The target is a DUF3243 domain-containing protein from Metabacillus.

Target sequence: MEHKSTEEKSAKINQVEQAVNSLGEEKIDEILKNFESFKEFLGDKVVMGKKMGLTEEQLAIAAQKVGNFLSKHEQARNREEKLLQELWLVGSEEEQHMLSHMLVKLVRD

Starting minibinder sequence: DSEEEILDLAIQFYINVDVAKADAKKSPAAKKKSVKKLYKLVDLLEKEYKKAGVDPKEAKKRVKFMKNLVKEIEKQ

Structure prediction before any mutation:
């Protein structure tokens, strides 16, 4: 079995997760300190993504990818994040995608 | 496909902006390494914009925005 193509695809799939993991625990703690800090972080990324040419749909997909990583690897730091995390973890991929759209809309302004 | 690649590279860029800001506070060597990665991501995104048929004027505007962000980190 040829392994080169499979390993290249796996490395490509992990690039976003590697970037999020590279933030480090101190930065993640700052982002997740309270719900206002979380919204500010997401809002800054939405603004940046729009200026880089991402559509609303792409922004939601981006939030979903980052949200999937954070929900699986980080403990919620407050009640608002706990509620969001619990909703996220019971949701289907489609439900998580739609919640990501709601989060993008929440911080778009 | 070029649209998916643009998305993945864009996520990498905007997350690594925060990594680079943190690295700039750690040491000049860490800052330099992170800044080099950011410029590499800009070059990759520029190539993907061209592949996707993004209007050259618009692509230049996006590249300029990203480079200005990296330059601000270099000043730290």
């Amino acid at each position: 079995m040829e392994h080169k193509s499979t390993e290249e695809k796996s490395a490509k799939i992990n690039q976003v997760e590697q970037a999020v993991n590279s933030l480090g625990e101190e930065k993640i703690d700052e982002i997740l300190k309270n719900f206002e800090s979380f919204k500010e972080f997401l809002g800054d990324k939405v603004v940046m993504g729009k200026k880089m040419g991402l559509t609303e749909e792409q922004l939601a997909i981006a939030a979903q990818k980052v949200g999937n990583f954070l929900s699986k690897h980080e403990q919620a730091r407050n009640r608002e994040e706990k509620l969001l995390q619990e909703l996220w973890l019971v949701g289907s991929e489609e439900e998580q995608h739609m919640l990501s759209h709601m989060l993008v809309k929440l911080v778009r302004d | 496909d070029s649209e998916e690649e643009i998305l993945d590279l864009a996520i990498q860029f905007y997350i690594n902006v925060d990594v680079a800001k943190a690295d700039a506070k750690k040491s000049p060597a860490a800052k330099k390494k992170s800044v080099k990665k950011l410029y590499k991501l800009v070059d990759l995104l520029e190539k993907e914009y061209k592949k996707a048929g993004v209007d050259p004027k618009e692509a230049k505007k996006r590249v300029k925005f990203m480079k200005n962000l990296v330059k601000e980190i270099e000043k730290q």

Every structure and every effect on binding described here was computed rather than measured.

Trial 1 changed the binder's E to K at position 5, D to R at position 8 and Y to F at position 49. Predicted binding was greatly reduced, and the starting design remained the parent. In it, E5 and D8 on helix 1 formed salt bridges with target K12 and K65, while Y49 on helix 2 hydrogen-bonded to the backbone of target M52. The variant could not be placed reliably. Positive charges facing lysines may have been repelled, though the lost hydroxyl could also have mattered.

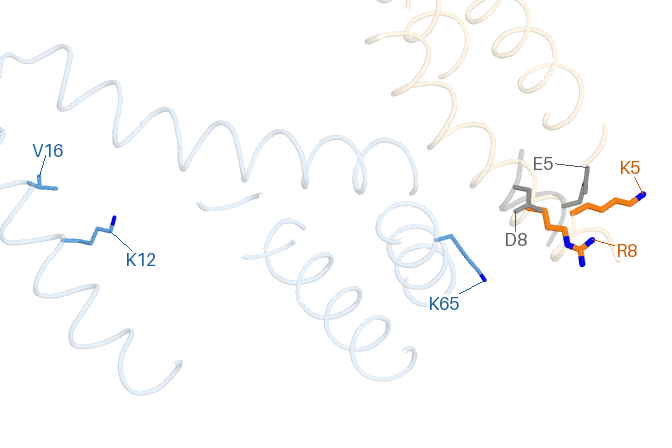
D to R at position 8 and E to K at position 5 (old side chains gray, new orange), with target K12, V16 and K65 in blue. These views use one predicted model apiece and draw its polar contacts as dashes; only those that persist from model to model count as bonds in the text.

Trial 2 substituted D to V at position 8 and F to Y at position 65. This variant was predicted to bind more tightly and became the parent. V8 traded the salt bridge with target K65 for packing against target Q15, so that bridge appeared dispensable. On helix 3, Y65 lay against target M48, K51 and M52 just as the phenylalanine had. The contacts did not reveal which substitution helped.

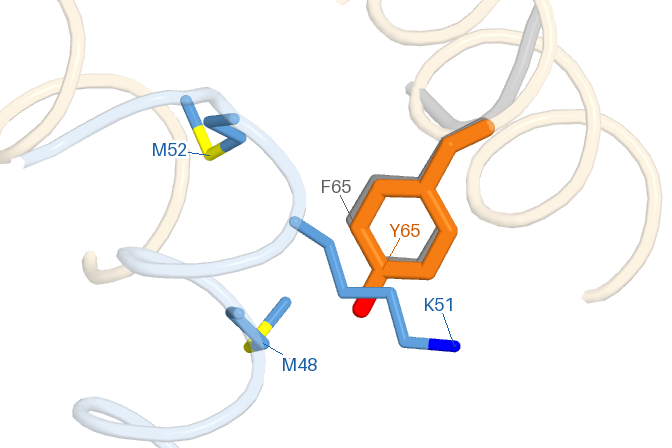
F to Y at position 65, beside target M48, K51 and M52.

Trial 3 changed L to A at position 7, A to G at position 10 and I to G at position 11. The calculation favored it, and all three substitutions were carried forward. A7 kept target Q58 and I61 but gave up L54 and A62, and both glycines only grazed the target. Meanwhile binder E3 and I6 picked up target Q58, and binder V8 reached target K65. Smaller side chains may have let helix 1 settle closer, offsetting glycine's usual cost in a helix.

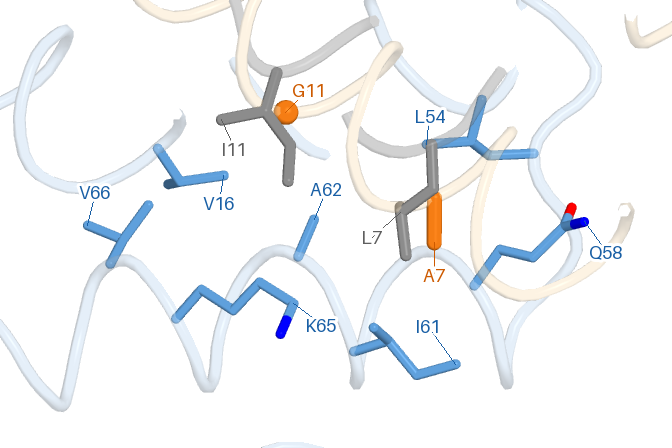
L to A at position 7 and I to G at position 11, with target V16, L54, Q58, I61 and A62.

Trial 4 combined E to Q at position 3, E to D at position 4 and I to M at position 15. It was far inferior to the new parent by the score. Q3 still hydrogen-bonded to target Q58, and position 4 stayed peripheral. Binder I15 had sat among target A19, V20, L23, F41 and V66, and methionine lost A19. A flexible chain perhaps suited this hydrophobic pocket less than a branched one.

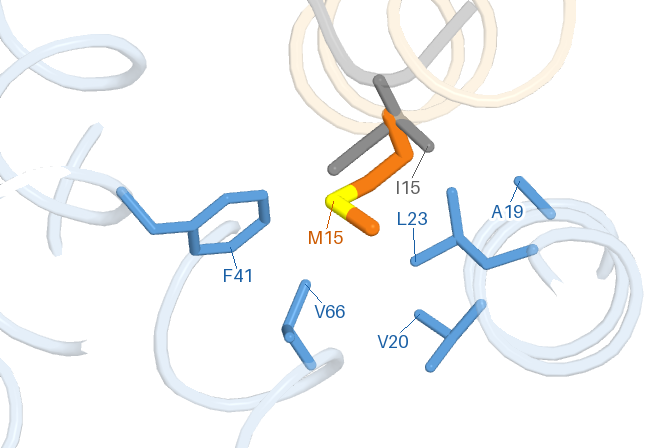
I to M at position 15, among target A19, V20, L23, F41 and V66.

In trial 5, the substitutions were Q to H at position 12 and D to W at position 18. Together they were predicted to diminish binding sharply, and no trustworthy complex emerged. Binder Q12 had hydrogen-bonded to target Q15, while D18 lay against target K27 and formed a salt bridge with K45. Tryptophan offered those lysines no countercharge, a plausible cause.

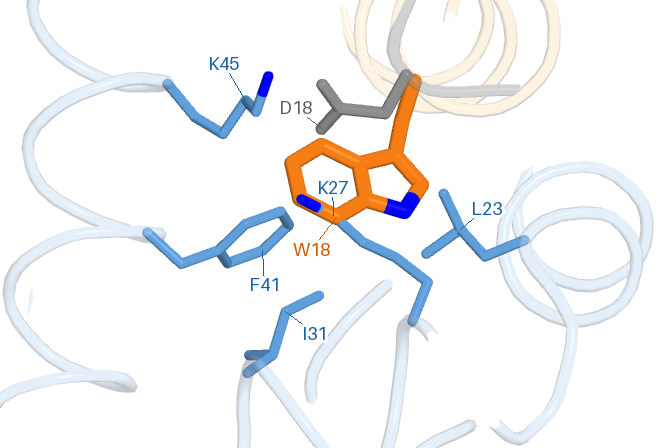
D to W at position 18, overlaid on the parent's pose near target K27, F41 and K45.

Trial 6 made V to L at position 17, D to L at position 18 and Y to F at position 65. The calculation strongly disfavored it and left its placement uncertain. Binder V17 and Y65 had both touched target M48. Their replacements were conservative, so suspicion fell mainly on the loss of the D18 carboxylate.

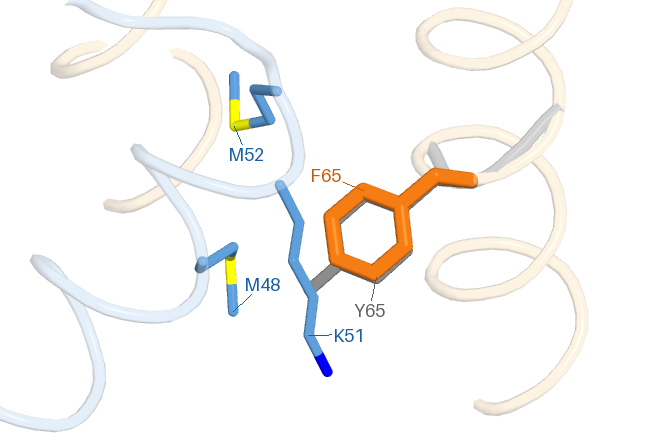
Y to F at position 65, overlaid on the parent's pose beside target M48, K51 and M52.

Trial 7 changed A to L at position 7 and L to F at position 45. The variant was predicted to bind far more weakly. L7 touched target Q58 and I61, as alanine had, and F45 on helix 2 made fuller contact with target M52. However, binder I6 and V8 lost the contacts gained in trial 3, consistent with bulk at position 7 displacing helix 1.

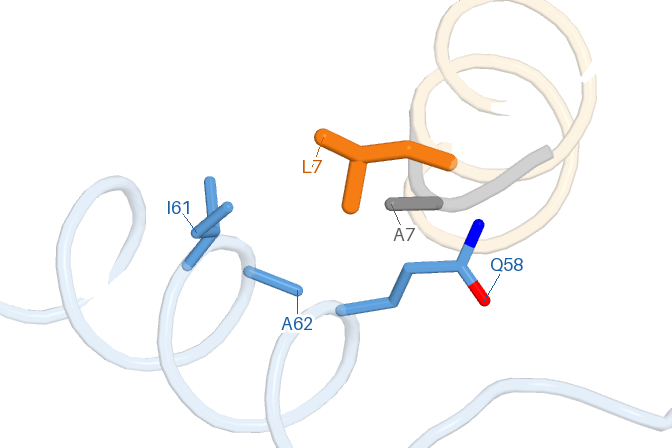
A to L at position 7, with target Q58, I61 and A62.

Trial 8 introduced I to F at position 15, D to Y at position 18 and M to Q at position 66. Predicted binding was severely reduced, with no dependable binding mode. A ring may have crowded the pocket around target L23, but the variant also removed the charge facing target K45 and put a polar amide where methionine had met target M52.

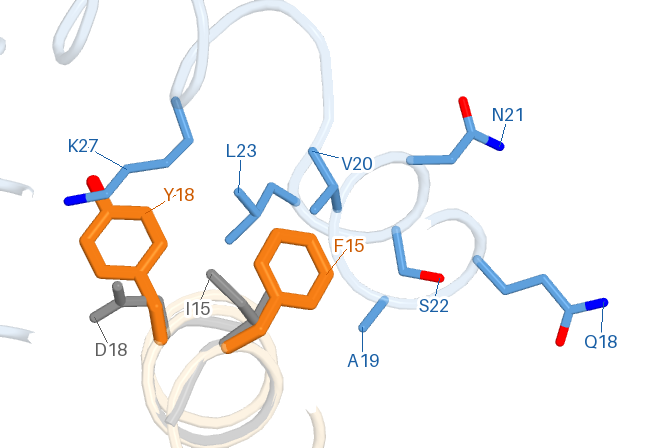
I to F at position 15 and D to Y at position 18, overlaid on the parent's pose near target A19, L23 and K27.

Trial 9 changed Q to L at position 12, R to Q at position 62 and L to M at position 69. By the score it was much inferior. The helix 3 positions kept their partners, Q62 on target M52 and G53, and M69 on target M48. Binder L12 added packing on target A19 but could not hydrogen-bond to Q15, and binder I15 lost target F41. The added hydrophobic contact apparently did not compensate.

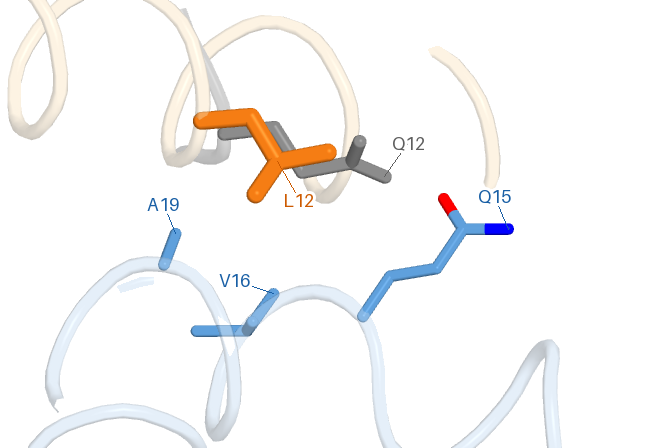
Q to L at position 12, beside target Q15, V16 and A19.

Trial 10 paired L to M at position 45 with M to K at position 66. The pair was heavily disfavored by the calculation, which found no convincing arrangement of the chains. Binder L45 had only brushed target M52, whereas M66 packed against it. A charge in that nonpolar contact was probably costly.

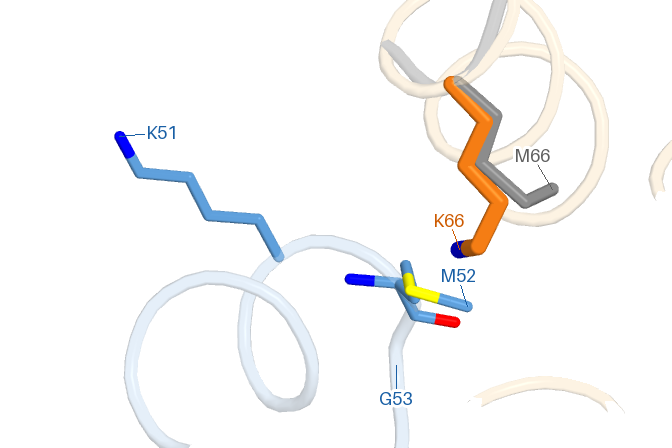
M to K at position 66, overlaid on the parent's pose near target K51, M52 and G53.

Trial 11 substituted G to I at position 10 and V to H at position 19. This was predicted to diminish binding greatly. I10 packed on target M52 and L54, but H19 left the valine's partners, target S22 and L23, for F69 and a hydrogen bond to E74. Binder Q12 also lost its packing on target Q15 and V16, suggesting that the binder had shifted on the surface.

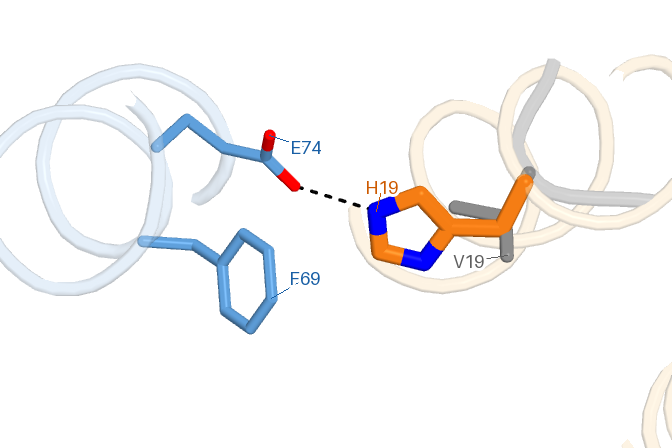
V to H at position 19, with target F69 and E74 and the parent overlaid on the variant's pose.

Trial 12 made I to R at position 6, G to W at position 11 and N to W at position 16. Much weaker binding was predicted. W11 reached target V16, A62 and V66, and W16 lay on target A19 and S22. Yet R6 scarcely met target Q58, binder E5 lost its salt bridge to target K12, and binder I15 lost target V66. The large rings seemed to gain contacts at their neighbors' expense.

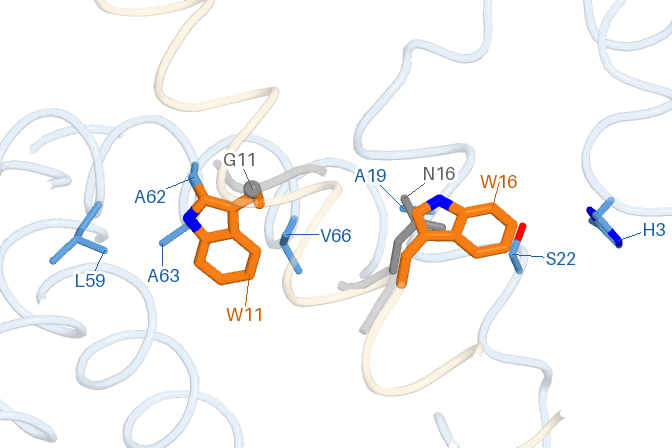
G to W at position 11 and N to W at position 16, with target A19, S22, A62 and V66.

Trial 13 changed E to Y at position 3, D to T at position 18 and Y to F at position 65. It was far inferior by the score, and its geometry was too uncertain to interpret. E3 had engaged target Q58, and Y65 the patch around target M48. Threonine, though small and polar, could not replace the salt bridge from binder D18 to target K45, hinting that charge mattered there.

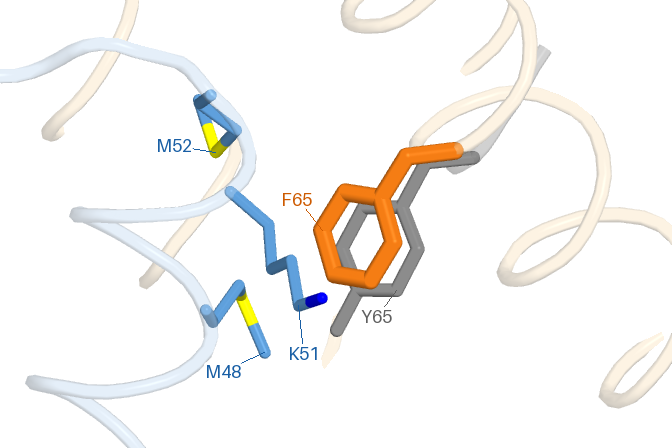
Y to F at position 65, with target M48, K51 and M52.

Trial 14 combined E to D at position 4, Y to W at position 14 and D to Y at position 18. Predicted binding was steeply reduced, without a credible docked structure. Binder Y14 had packed against target K45, M48 and A62, with a backbone hydrogen bond to K45. An indole may not have fitted, but the loss of D18 could equally have been responsible.

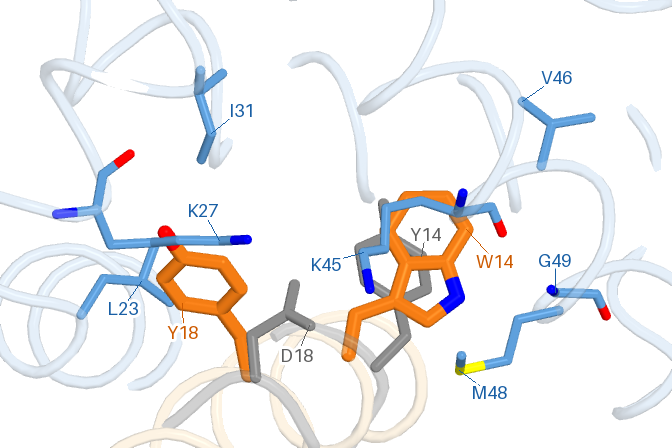
Y to W at position 14 and D to Y at position 18, overlaid on the parent's pose near target K27, K45 and M48.

In trial 15, the substitutions were Q to M at position 12, R to K at position 62 and Y to F at position 65. The calculation disfavored them by a wide margin. All kept their packing partners, but M12 lacked the hydrogen bond to target Q15, and binder I15 and D18 slipped from target F41 and K27, respectively. The resemblance to trial 9 pointed toward Q12, although both trials also replaced R62.

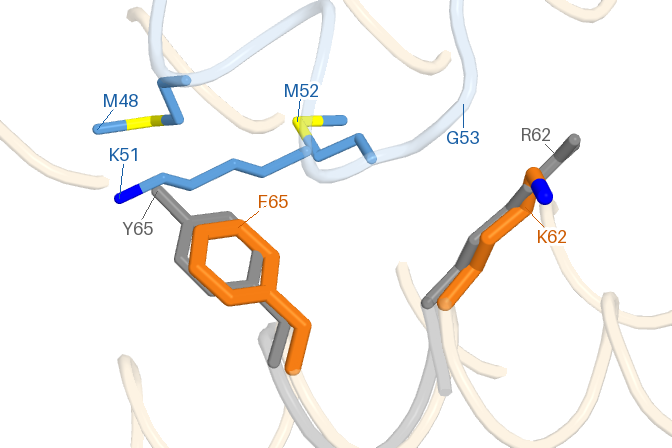
Y to F at position 65 and R to K at position 62, with target M48, K51, M52 and G53.

Trial 16 changed G to M at position 10 and Y to F at position 14. The variant was predicted to bind much more weakly. M10 packed on target M52 and L54, and F14 exchanged target A62 for G49, M52 and L54. Binder I6, I15 and V17 lost target Q58, F41 and M48, respectively. As in trial 11, filling position 10 may have unseated helix 1.

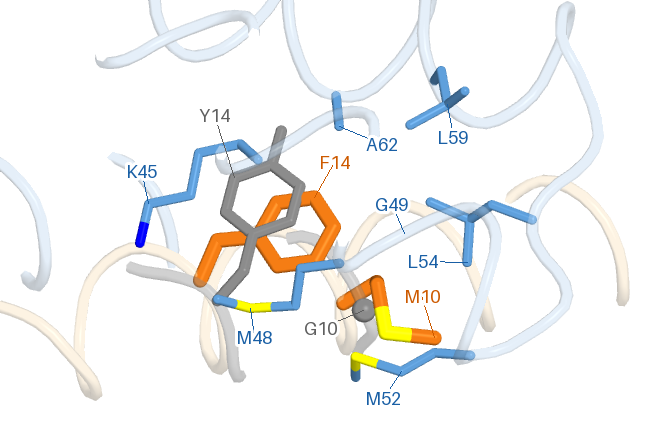
Y to F at position 14 and G to M at position 10, with target K45, M48, M52, L54 and A62.

The best design overall came from trial 3 and was superior to the start by the score. It carried A7, V8, G10, G11 and Y65, and its complex was modelled with confidence.

Final sequence: DSEEEIAVLGGQFYINVDVAKADAKKSPAAKKKSVKKLYKLVDLLEKEYKKAGVDPKEAKKRVKYMKNLVKEIEKQ

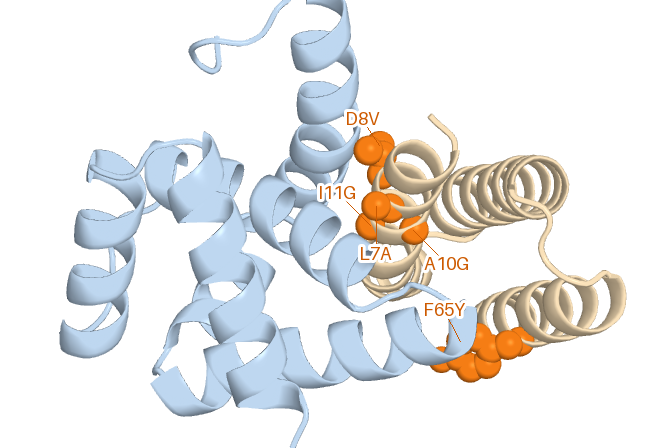
The final complex, with the target pale blue, the binder pale orange and side chains that differ from the start as orange spheres.

Since substitutions always came in groups, the preference at any single position remained an inference. The predictions favored a helix 1 with small residues at positions 7, 10 and 11, facing target L54, Q58, I61 and A62. Around them they favored valine at 8, tyrosine at 14 against target K45 and M48, isoleucine at 15 in the pocket by target L23 and F41, and valine at 19 on target S22 and L23. The preferred polar anchors were binder E5 for target K12, binder Q12 for target Q15 and, most consistently, binder D18 for target K45. From the other helices, binder Y49, R62, Y65, M66 and L69 covered the region of target M48 and M52, largely through aromatic and aliphatic packing. The calculation disfavored designs that removed those anchors, put a polar or charged residue at position 66, or added bulk at positions 7, 10 or 11, even when the larger side chain made new contacts of its own.